Target, the hemin receptor from Malacalcyonacea: MACKQEASVVRVDGFPSERPETQEKMSDGDKLTQHVENVVRTWALVKKDLVGNGIVFYMRLFSENPEVKSLFSFASSMNTEEVQHDNPGLRRQAKTLMSMIDYAIRCLGNLKDLVPKLKTLGKRHFVKYNVKPEHFKAVGAALLWTLKEGLGEIFTRDVDAAWTAIFRILADVMIEGGKEGLAEIKSRSTGNE

Starting nanobody, numbered sequentially along the chain: QVQLVESVGGLVQPGDSLRLSCAASGPTYAIRITAWFRQVPGKEREFVSHISWDGSIAYADSVEGRFTISRDSAKRTVYLQMNTLAPEDTAAYYCAADRRIVVGKLTRSSFQSWGQGTLVTVSS

Predicted structure:
């Protein structure tokens, strides 16, 4: 795997608290680094039960957005009013999603390798699975909710901001890849260049 | 915003059985552990039993063999079957739910949602 960076250890918990009056604006590069560190640190806890957390995510997504279920062949007959921890299709989908998130997080220190893969994934989702940009808003909301519930008091304002920022970056790359894929298909379909 | 409601308890004789239920509402798919605790007036709440979302079950030594915890996922309900009740089982019984990722020992402070409690009295 090209993204071989190990998770960074965040070690500033004692020092930043002595400067509560510091409101100065961080540079975009410094802020991104802090967001990555916060995401990596909290993701280490989520990884202890990837499949379980993925199930919570999908149950939240489908419960709040019933129309999204039609995008998943395994989910069309699912009853979201029942606990679904033993559903084999849901478990497989949860494992697949959380493994992709894990890969993306491990590669945050090397976006050069990650961006092409995310664009390809986005293209497939838009072209083959009829995903639209507005679906990413629903996905983001369900993900942040899942993290907040599972992490409890660890899900601070800074962690929330970090996940929000990182998700937006990754989603924007996927959406761009998806739009490029649709434009490519439309160009071929017209036969007129 | 998981909410928990225990069934009505009761007054029973030594040796009797009683089943308590804990009905959950809200985003119940986020519940990772459901537990029963009990409290004798003037004492701290003590662990009775819990069931995890993977089906793992545990009991306090004082109730093992006599009490059985079970779950009906379709009804979003957890049960505590209490057999061979004795006067020392007299307590307020509480249902609790933990939605957090479990990373250490499970303690009373681990639970974010609690029912109102229900009184079980075993006559002496």
């Amino acid at each position: 795997m090209a993204c071989k960076q190990e998770a960074s250890v965040v070690r500033v918990d004692g020092f930043p608290s002595e400067r509560p009056e510091t409101q100065e604006k961080m540079s975009d590069g410094d802020k991104l680094t802090q967001h990555v560190e916060n995401v990596v640190r909290t993701w280490a806890l989520v990884k202890k039960d990837l499949v379980g957390n993925g199930i919570v995510f999908y149950m939240r997504l489908f419960s709040e957005n019933p129309e999204v279920k039609s995008l998943f062949s395994f989910a069309s007959s699912m009853n979201t009013e029942e606990v679904q921890h033993d559903n084999p299709g849901l478990r497989r989908q949860a494992k697949t999603l959380m493994s992709m998130i894990d890969y993306a997080i491990r590669c945050l220190g090397n976006l050069k390798d990650l961006v092409p893969k995310l664009k390809t994934l986005g293209k497939r989702h838009f072209v083959k699975y009829n995903v639209k940009p507005e679906h990413f808003k629903a996905v983001g909301a369900a993900l942040l909710w899942t993290l907040k519930e599972g992490l409890g008091e660890i899900f601070t304002r800074d962690v929330d901001a970090a996940w929000t920022a990182i998700f937006r970056i990754l989603a924007d790359v996927m959406i761009e890849g998806g739009k490029e894929g649709l434009a490519e298909i439309k160009s071929r379909s017209t036969g007129n260049e | 915003q998981v909410q928990l409601v225990e069934s009505v308890g009761g007054l029973v004789q030594p040796g009797d059985s009683l089943r308590l239920s804990c009905a959950a509402s809200g985003p119940t798919y986020a519940i990772r552990i459901t537990a029963w605790f009990r409290q004798v007036p003037g004492k701290e709440r003590e662990f009775v039993s819990h069931i995890s979302w993977d089906g793992s079950i545990a009991y306090a030594d004082s109730v093992e063999g006599r009490f059985t915890i079970s779950r009906d996922s379709a009804k979003r309900t957890v049960y505590l079957q209490m057999n061979t009740l004795a006067p020392e089982d007299t307590a307020a019984y509480y249902c609790a739910a933990d939605r957090r990722i479990v990373v250490g020992k499970l303690t009373r402070s681990s639970f974010q949602s609690w029912g109102q409690g229900t009184l079980v009295t075993v006559s002496s």

All structures and binding outcomes here come from computation, not from experiment.

Q: What do D54R in the binder's CDR2 and R108E in its CDR3 do? Neither Asp54 nor Arg108 has a steady contact with the target.

A: The pair is predicted to improve binding, and this design becomes the current lead. Arg54 forms a salt bridge with target Asp49, though it also lies near the like charge of target Arg91. Glu108 makes no lasting contact. Turning a negative charge positive beside an aspartate is the likely benefit, but the substitutions are not tested separately.

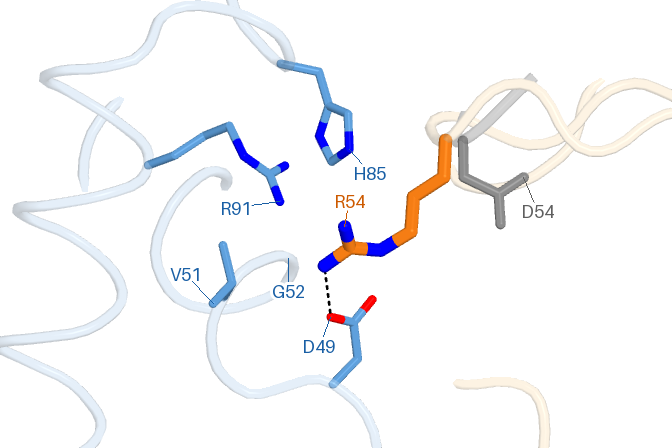
D54R near target Asp49 and Arg91, with the old side chain in gray, the new one in orange and target residues in blue. Each close-up shows one of several predicted models, with close polar atoms joined by dashes; a bond that most other predictions lack is treated as absent in the text.

Q: How does the binder fare with R32S in CDR1 and R54P? Arg32 hydrogen-bonds to target Asn53, and Arg54 pairs with target Asp49.

A: It is a far poorer predicted binder than the current lead, and it cannot be placed reliably on the target. Losing two long polar side chains may be responsible, and proline could also distort CDR2.

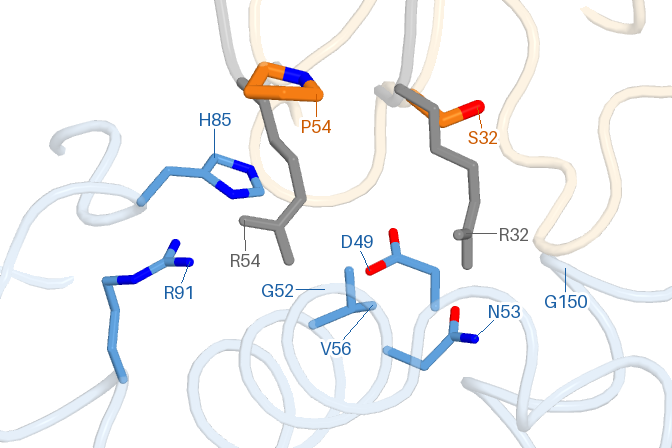
R32S and R54P, with target Asp49, Asn53 and Arg91.

Q: What happens with W53H in CDR2? The binder's Trp53 rests against target Gly52, Val56 and His85.

A: This design is inferior by the score. His53 makes a backbone hydrogen bond to target His85, but the packing is gone. Glycine leaves an open patch on a helix, which the broad tryptophan ring probably covers better than a small, polar histidine.

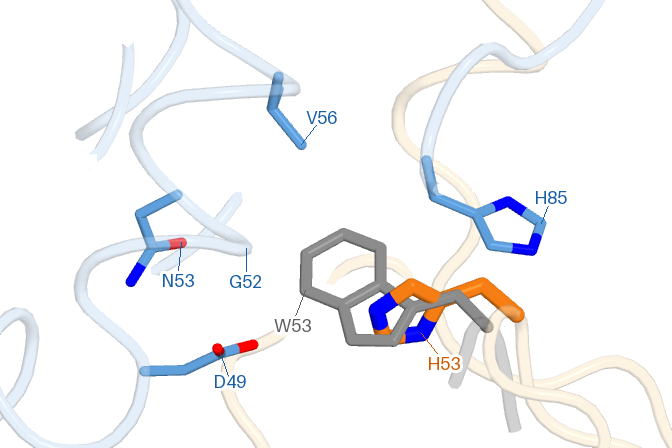
W53H beside target Gly52, Val56 and His85.

Q: What follows from S52T and A58K in CDR2, together with R99T in CDR3? The binder's Ser52 and Ala58 have no steady partners on the target, while Arg99 forms a salt bridge with target Glu149.

A: The combination is computed to be favorable, and all three substitutions are carried forward. Thr99 hydrogen-bonds to both the side chain and the backbone of target Glu149, whereas Thr52 and Lys58 form no regular contacts. That points to position 99, although this design alone cannot assign the credit.

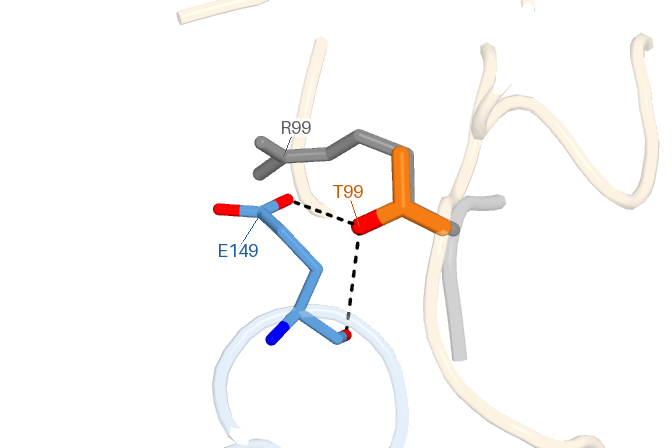
R99T next to target Glu149.

Q: What does T99R do on its own, with the binder's Thr52 and Lys58 kept? It replaces the threonine that hydrogen-bonds to target Glu149.

A: The design is expected to be a weaker binder, so Thr99 stays. Arg99 regains its salt bridge with target Glu149, yet this direct comparison favors threonine. A short hydroxyl side chain may fit closely against the helix without the cost of immobilizing a flexible arginine.

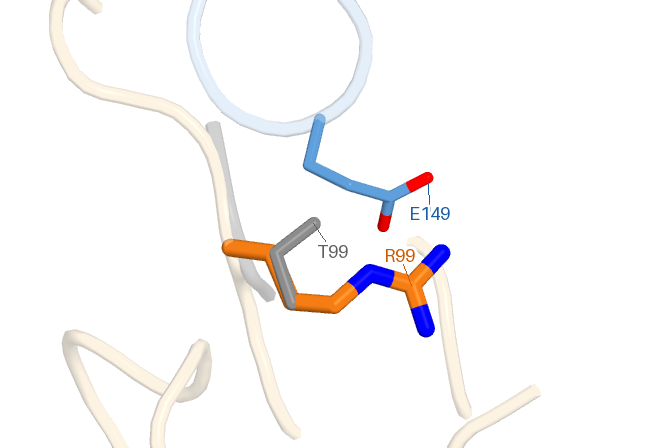
T99R next to target Glu149.

Q: What comes of changing all three binder loops with Y29W, W53G and I101D? In CDR1, Tyr29 lies against target Met59, Arg60 and Trp145. Trp53 covers target Gly52, Val56 and His85 and hydrogen-bonds to Asp49. In CDR3, Ile101 touches target Val46 and Gly150, with a backbone-to-backbone hydrogen bond to the latter.

A: The set is predicted to impair binding severely. No dependable arrangement of the complex emerges. Glycine removes a large ring and aspartate brings charge to a nonpolar patch, so either could contribute, as could the added bulk at position 29.

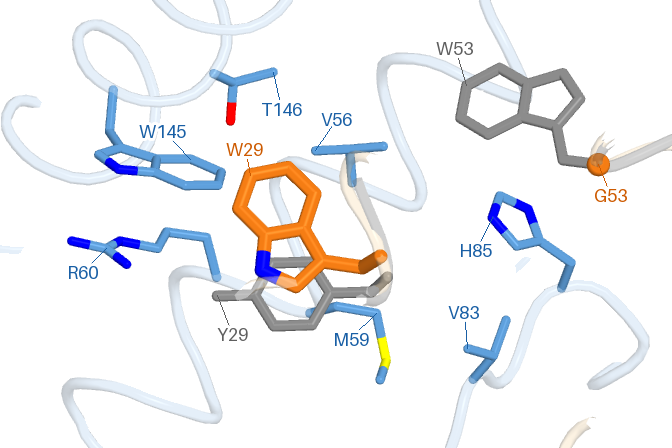
Y29W and W53G laid onto the earlier design's pose, with target Val56, Met59, His85 and Trp145.

Q: How does A30L in CDR1 compare with the current lead? The binder's Ala30 sits against target Trp145.

A: By the score, it is far inferior. Leu30 touches target Trp145 and also Glu149, while binder Thr99 loses its hydrogen bond to that glutamate. The larger side chain seems to crowd out a useful polar contact.

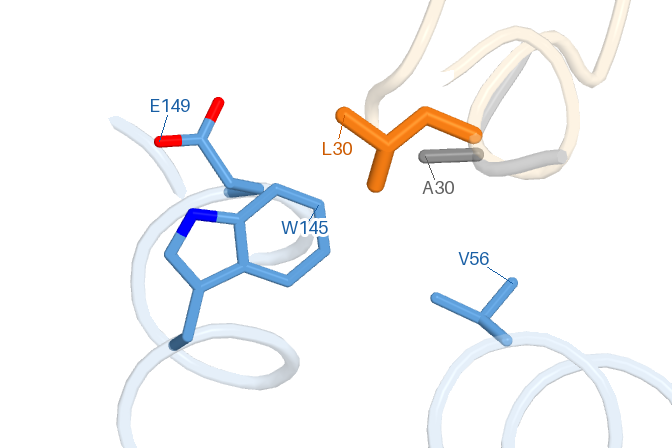
A30L among target Val56, Trp145 and Glu149.

Q: What is the effect of Y29M with I101N? The binder's Tyr29 meets target Met59, Arg60 and Trp145, and its Ile101 meets target Val46 and Gly150.

A: The pair is computed to be strongly unfavorable. The binder's placement is too uncertain to read contacts from. Giving up an aromatic ring and a branched hydrophobic side chain together plausibly undermines two packing sites.

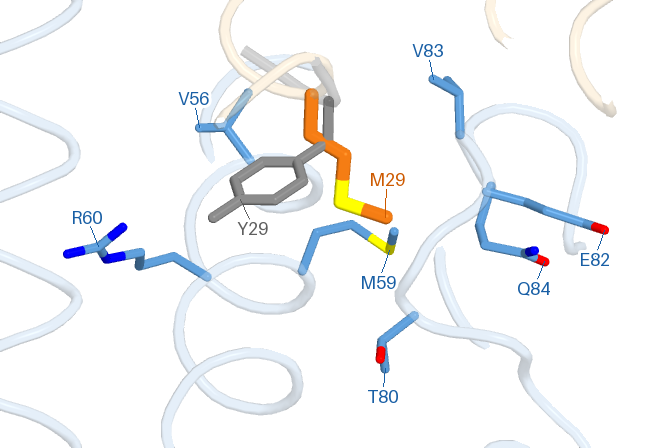
Y29M overlaid on the earlier design's pose, near target Val56, Met59 and Arg60.

Q: What does D98T in CDR3 do? The binder's Asp98 has no consistent contact with the target.

A: This design is a better predicted binder and becomes the current lead. Thr98 has no steady target contact either, but binder Tyr29 now also packs against target Val56. The effect may be indirect, through loop shape or the removal of a charge; the contacts do not settle it.

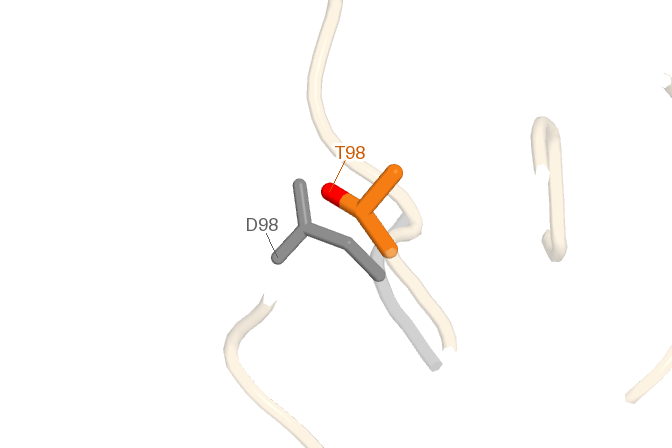
D98T, with no target residue close enough to be drawn.

Q: What about Y29L alone? The binder's Tyr29 now contacts target Val56, Met59, Arg60 and Trp145, and makes a backbone hydrogen bond to target His85.

A: A much weaker binder is expected. Leu29 keeps the hydrogen bond and target Met59, but trades the other helix contacts for target Val83, Gln84 and His85. Binder Ala30 also shifts from target Trp145 to Val56. Leucine apparently cannot span the helical surface as a flat ring does.

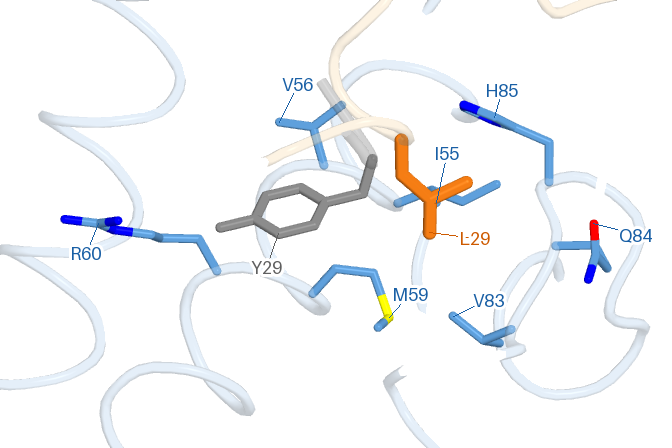
Y29L with target Val56, Met59, Val83 and His85.

Q: How does T28F in CDR1 turn out? The binder's Thr28 only grazes target Val83.

A: Predicted binding is essentially unchanged, and the current lead keeps Thr28. Phe28 reaches target Met59, Glu81, Glu82 and Val83, and binder Arg76 also meets target Val83, but binder Tyr29 loses target Val56. The added contacts, mostly with a target loop, may be worth little or may be offset by that loss.

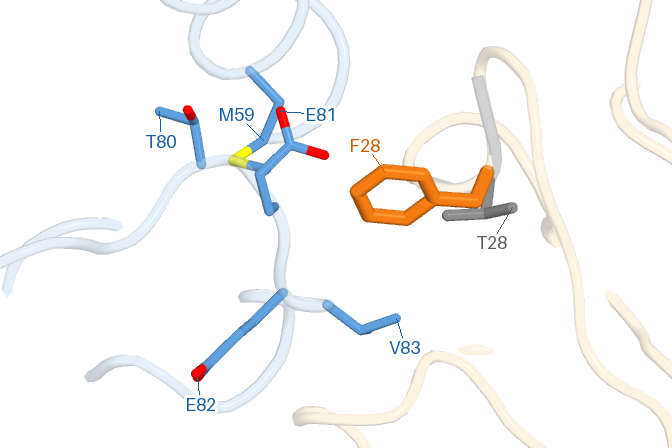
T28F beside target Met59, Glu81, Glu82 and Val83.

Q: What results from R32A with W53L? The binder's Arg32 hydrogen-bonds to target Asn53, while its Trp53 bonds to target Asp49 and lies across that residue, Gly52, Val56 and His85.

A: These substitutions are predicted to impair binding greatly. Ala32 has no steady partner, and Leu53 retains only target His85. Binder Tyr29 loses target Val56 and binder Ile101 loses target Leu45, although Thr99 gains a bond to the backbone of target Glu149. Shortening both side chains appears to loosen the wider interface.

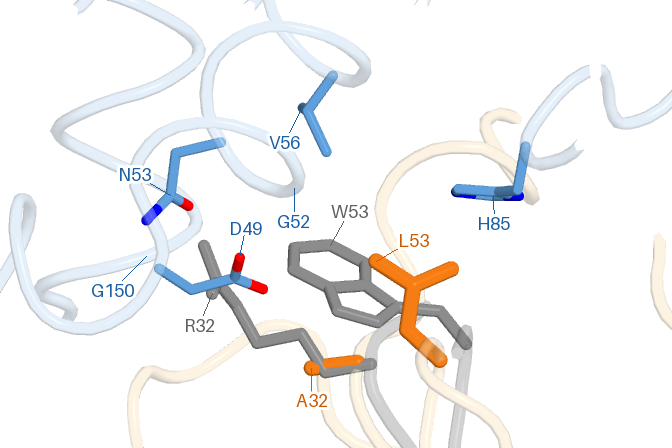
W53L and R32A, with target Asp49, Asn53, Val56 and His85.

Q: What does Y29Q do by itself? It replaces the binder ring that lies against target Val56, Met59, Arg60 and Trp145.

A: The result is a much poorer predicted binder. Gln29 touches only target Met59. In CDR3, Val103 picks up target Lys48, while Ile101 loses target Leu45. A flexible polar amide probably offers too little surface for this largely nonpolar site.

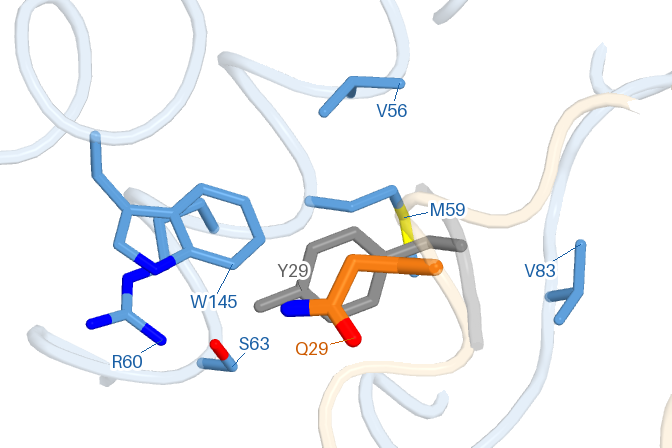
Y29Q among target Val56, Met59, Arg60 and Trp145.

Q: How do T28N, R32L and T99G fare together? The binder's Thr28 brushes target Val83, and its Arg32 and Thr99 hydrogen-bond to target Asn53 and Glu149, respectively.

A: They are computed to be highly unfavorable, and no trustworthy binding geometry is found. Neither Leu32 nor Gly99 can make side-chain hydrogen bonds, a plausible cause, though no single substitution can be blamed.

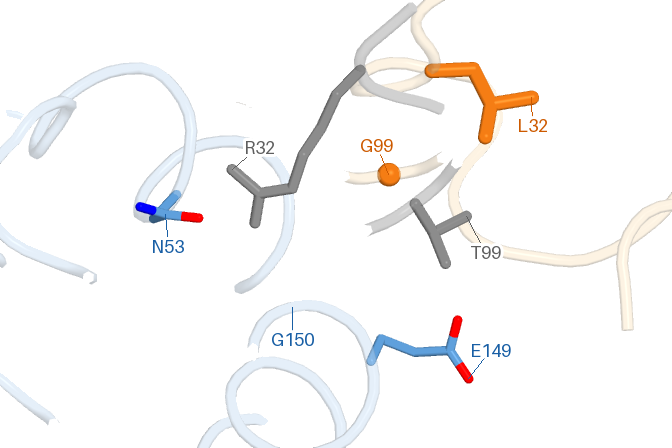
T99G and R32L placed on the earlier design's pose, with target Asn53, Glu149 and Gly150.

Q: What happens with Y29F, T99N and R100E? Binder Tyr29 occupies the site around target Met59, and Thr99 bonds to target Glu149. In CDR3, Arg100 bonds to that glutamate's backbone and touches target Gly152.

A: The design is inferior to the current lead by the score. Phe29 keeps the tyrosine's contacts, and Asn99 still bonds to target Glu149. Glu100 stays against target Gly152 but lacks the backbone bond. That loss, with a new negative charge near the target glutamate, may explain the result, though the other substitutions could contribute.

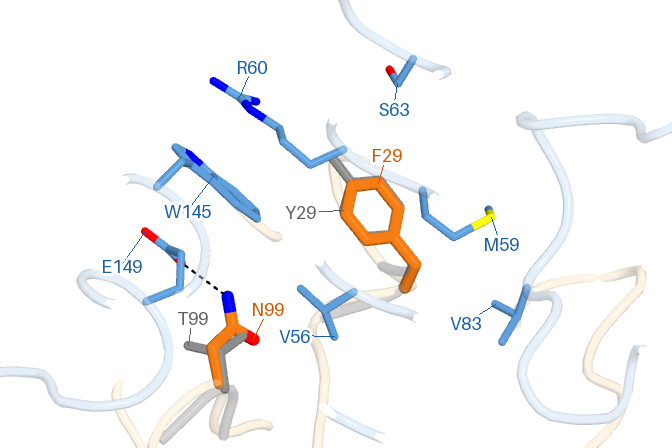
Y29F and T99N, with target Met59, Trp145 and Glu149.

Q: What does pairing Y29Q with T99I do? Binder Tyr29 rests on target Val56, Met59, Arg60 and Trp145, and binder Thr99 bonds to target Glu149.

A: This design is expected to be a far weaker binder. Its position on the target is unresolved. Y29Q alone already carries a large predicted penalty, so the cost of losing the hydroxyl at position 99 cannot be judged.

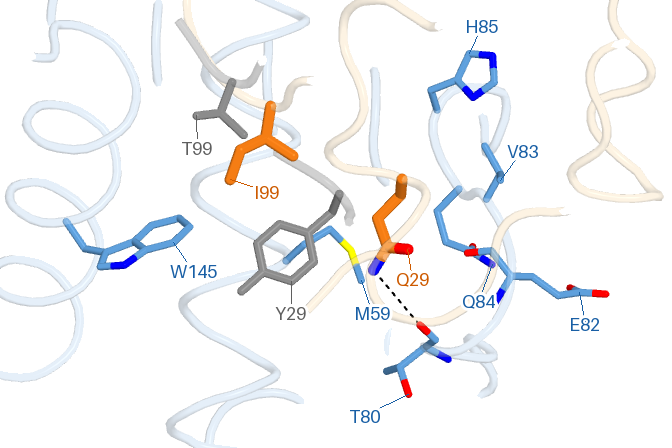
Y29Q and T99I, with target Met59, Val83, His85 and Trp145.

Q: How about Y29W, W53N and R100Q? Binder Tyr29 sits by target Met59 and Trp145, binder Trp53 spans target Asp49, Gly52, Val56 and His85, and binder Arg100 contacts target Glu149 and Gly152.

A: The score marks this design as greatly inferior. Trp29 preserves the tyrosine's contacts, but Asn53 keeps only target His85 and Gln100 only target Gly152. Binder Ile101 also loses target Leu45. The contacts suggest that positions 53 and 100 matter more here, without showing that Trp29 is harmless.

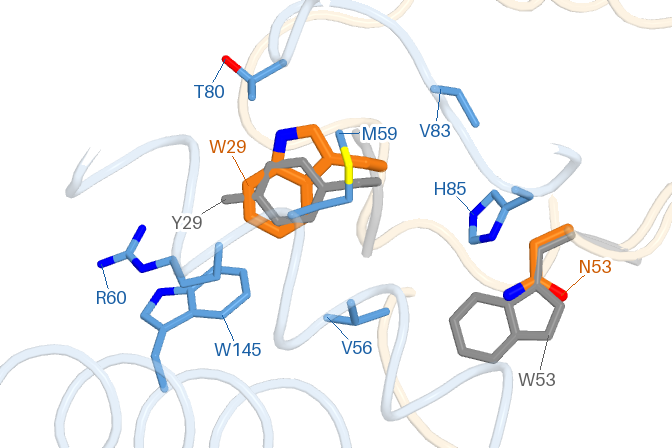
Y29W and W53N near target Val56, Met59, His85 and Trp145.

Q: What is the effect of T28I, Y29R and R54I? Binder Thr28 skims target Val83, and binder Tyr29 packs at the site that includes target Arg60. In the current lead, Arg54 lies near target Arg91 and no longer shows its salt bridge.

A: The trio is predicted to impair binding sharply, and the complex cannot be modelled with confidence. Arg29 would put a positive charge near target Arg60 in place of an aromatic ring, a possible cause that is not isolated here.

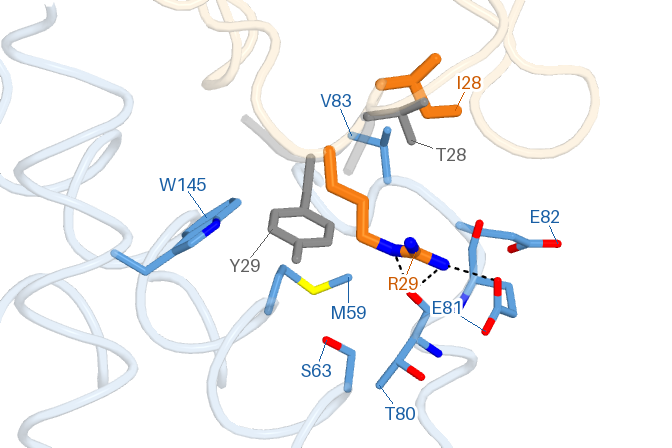
Y29R and T28I superimposed on the earlier arrangement of target Met59, Glu82, Val83 and Trp145.

The best design overall carries S52T, D54R, A58K, D98T, R99T and R108E. It is a far better predicted binder than the starting nanobody, and its interface is modelled with confidence.

Final sequence: QVQLVESVGGLVQPGDSLRLSCAASGPTYAIRITAWFRQVPGKEREFVSHITWRGSIKYADSVEGRFTISRDSAKRTVYLQMNTLAPEDTAAYYCAATTRIVVGKLTESSFQSWGQGTLVTVSS

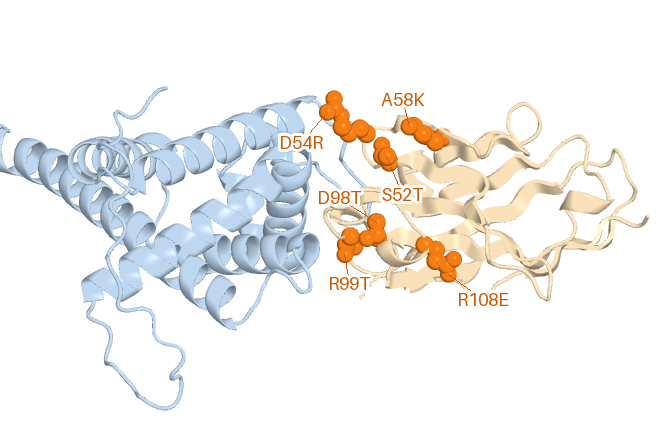
The whole final complex, with the target in pale blue, the binder in pale orange and side chains that differ from the start as orange spheres.

Against this target, the predictions favor a binder with two aromatic anchors. Tyr29 covers target Val56, Met59, Arg60 and Trp145, while Trp53 covers target Gly52, Val56 and His85 and bonds to Asp49. Phenylalanine and tryptophan can reproduce the contacts at position 29, but appear only in combinations computed to be unfavorable.

Around these anchors, the predictions favor a small Ala30 against target Trp145, a short hydrogen-bonding Thr99 at target Glu149, and threonine over aspartate at binder position 98. The best design also has Arg32 bonding to target Asn53, Arg100 bonding to the backbone of target Glu149, hydrophobic Ile101 against target Leu45, Val46 and Gly150, and arginine at binder position 54. Support for these four is less direct, since each is changed only alongside other positions.

The predictions argue against leucine or glutamine at binder position 29, smaller side chains at 53, bulk at 30 and arginine at 99, and more tentatively against a negative charge at 100 or a polar residue at 101. Extra contacts or a salt bridge do not by themselves improve predicted binding, especially when they displace interactions the binder already has.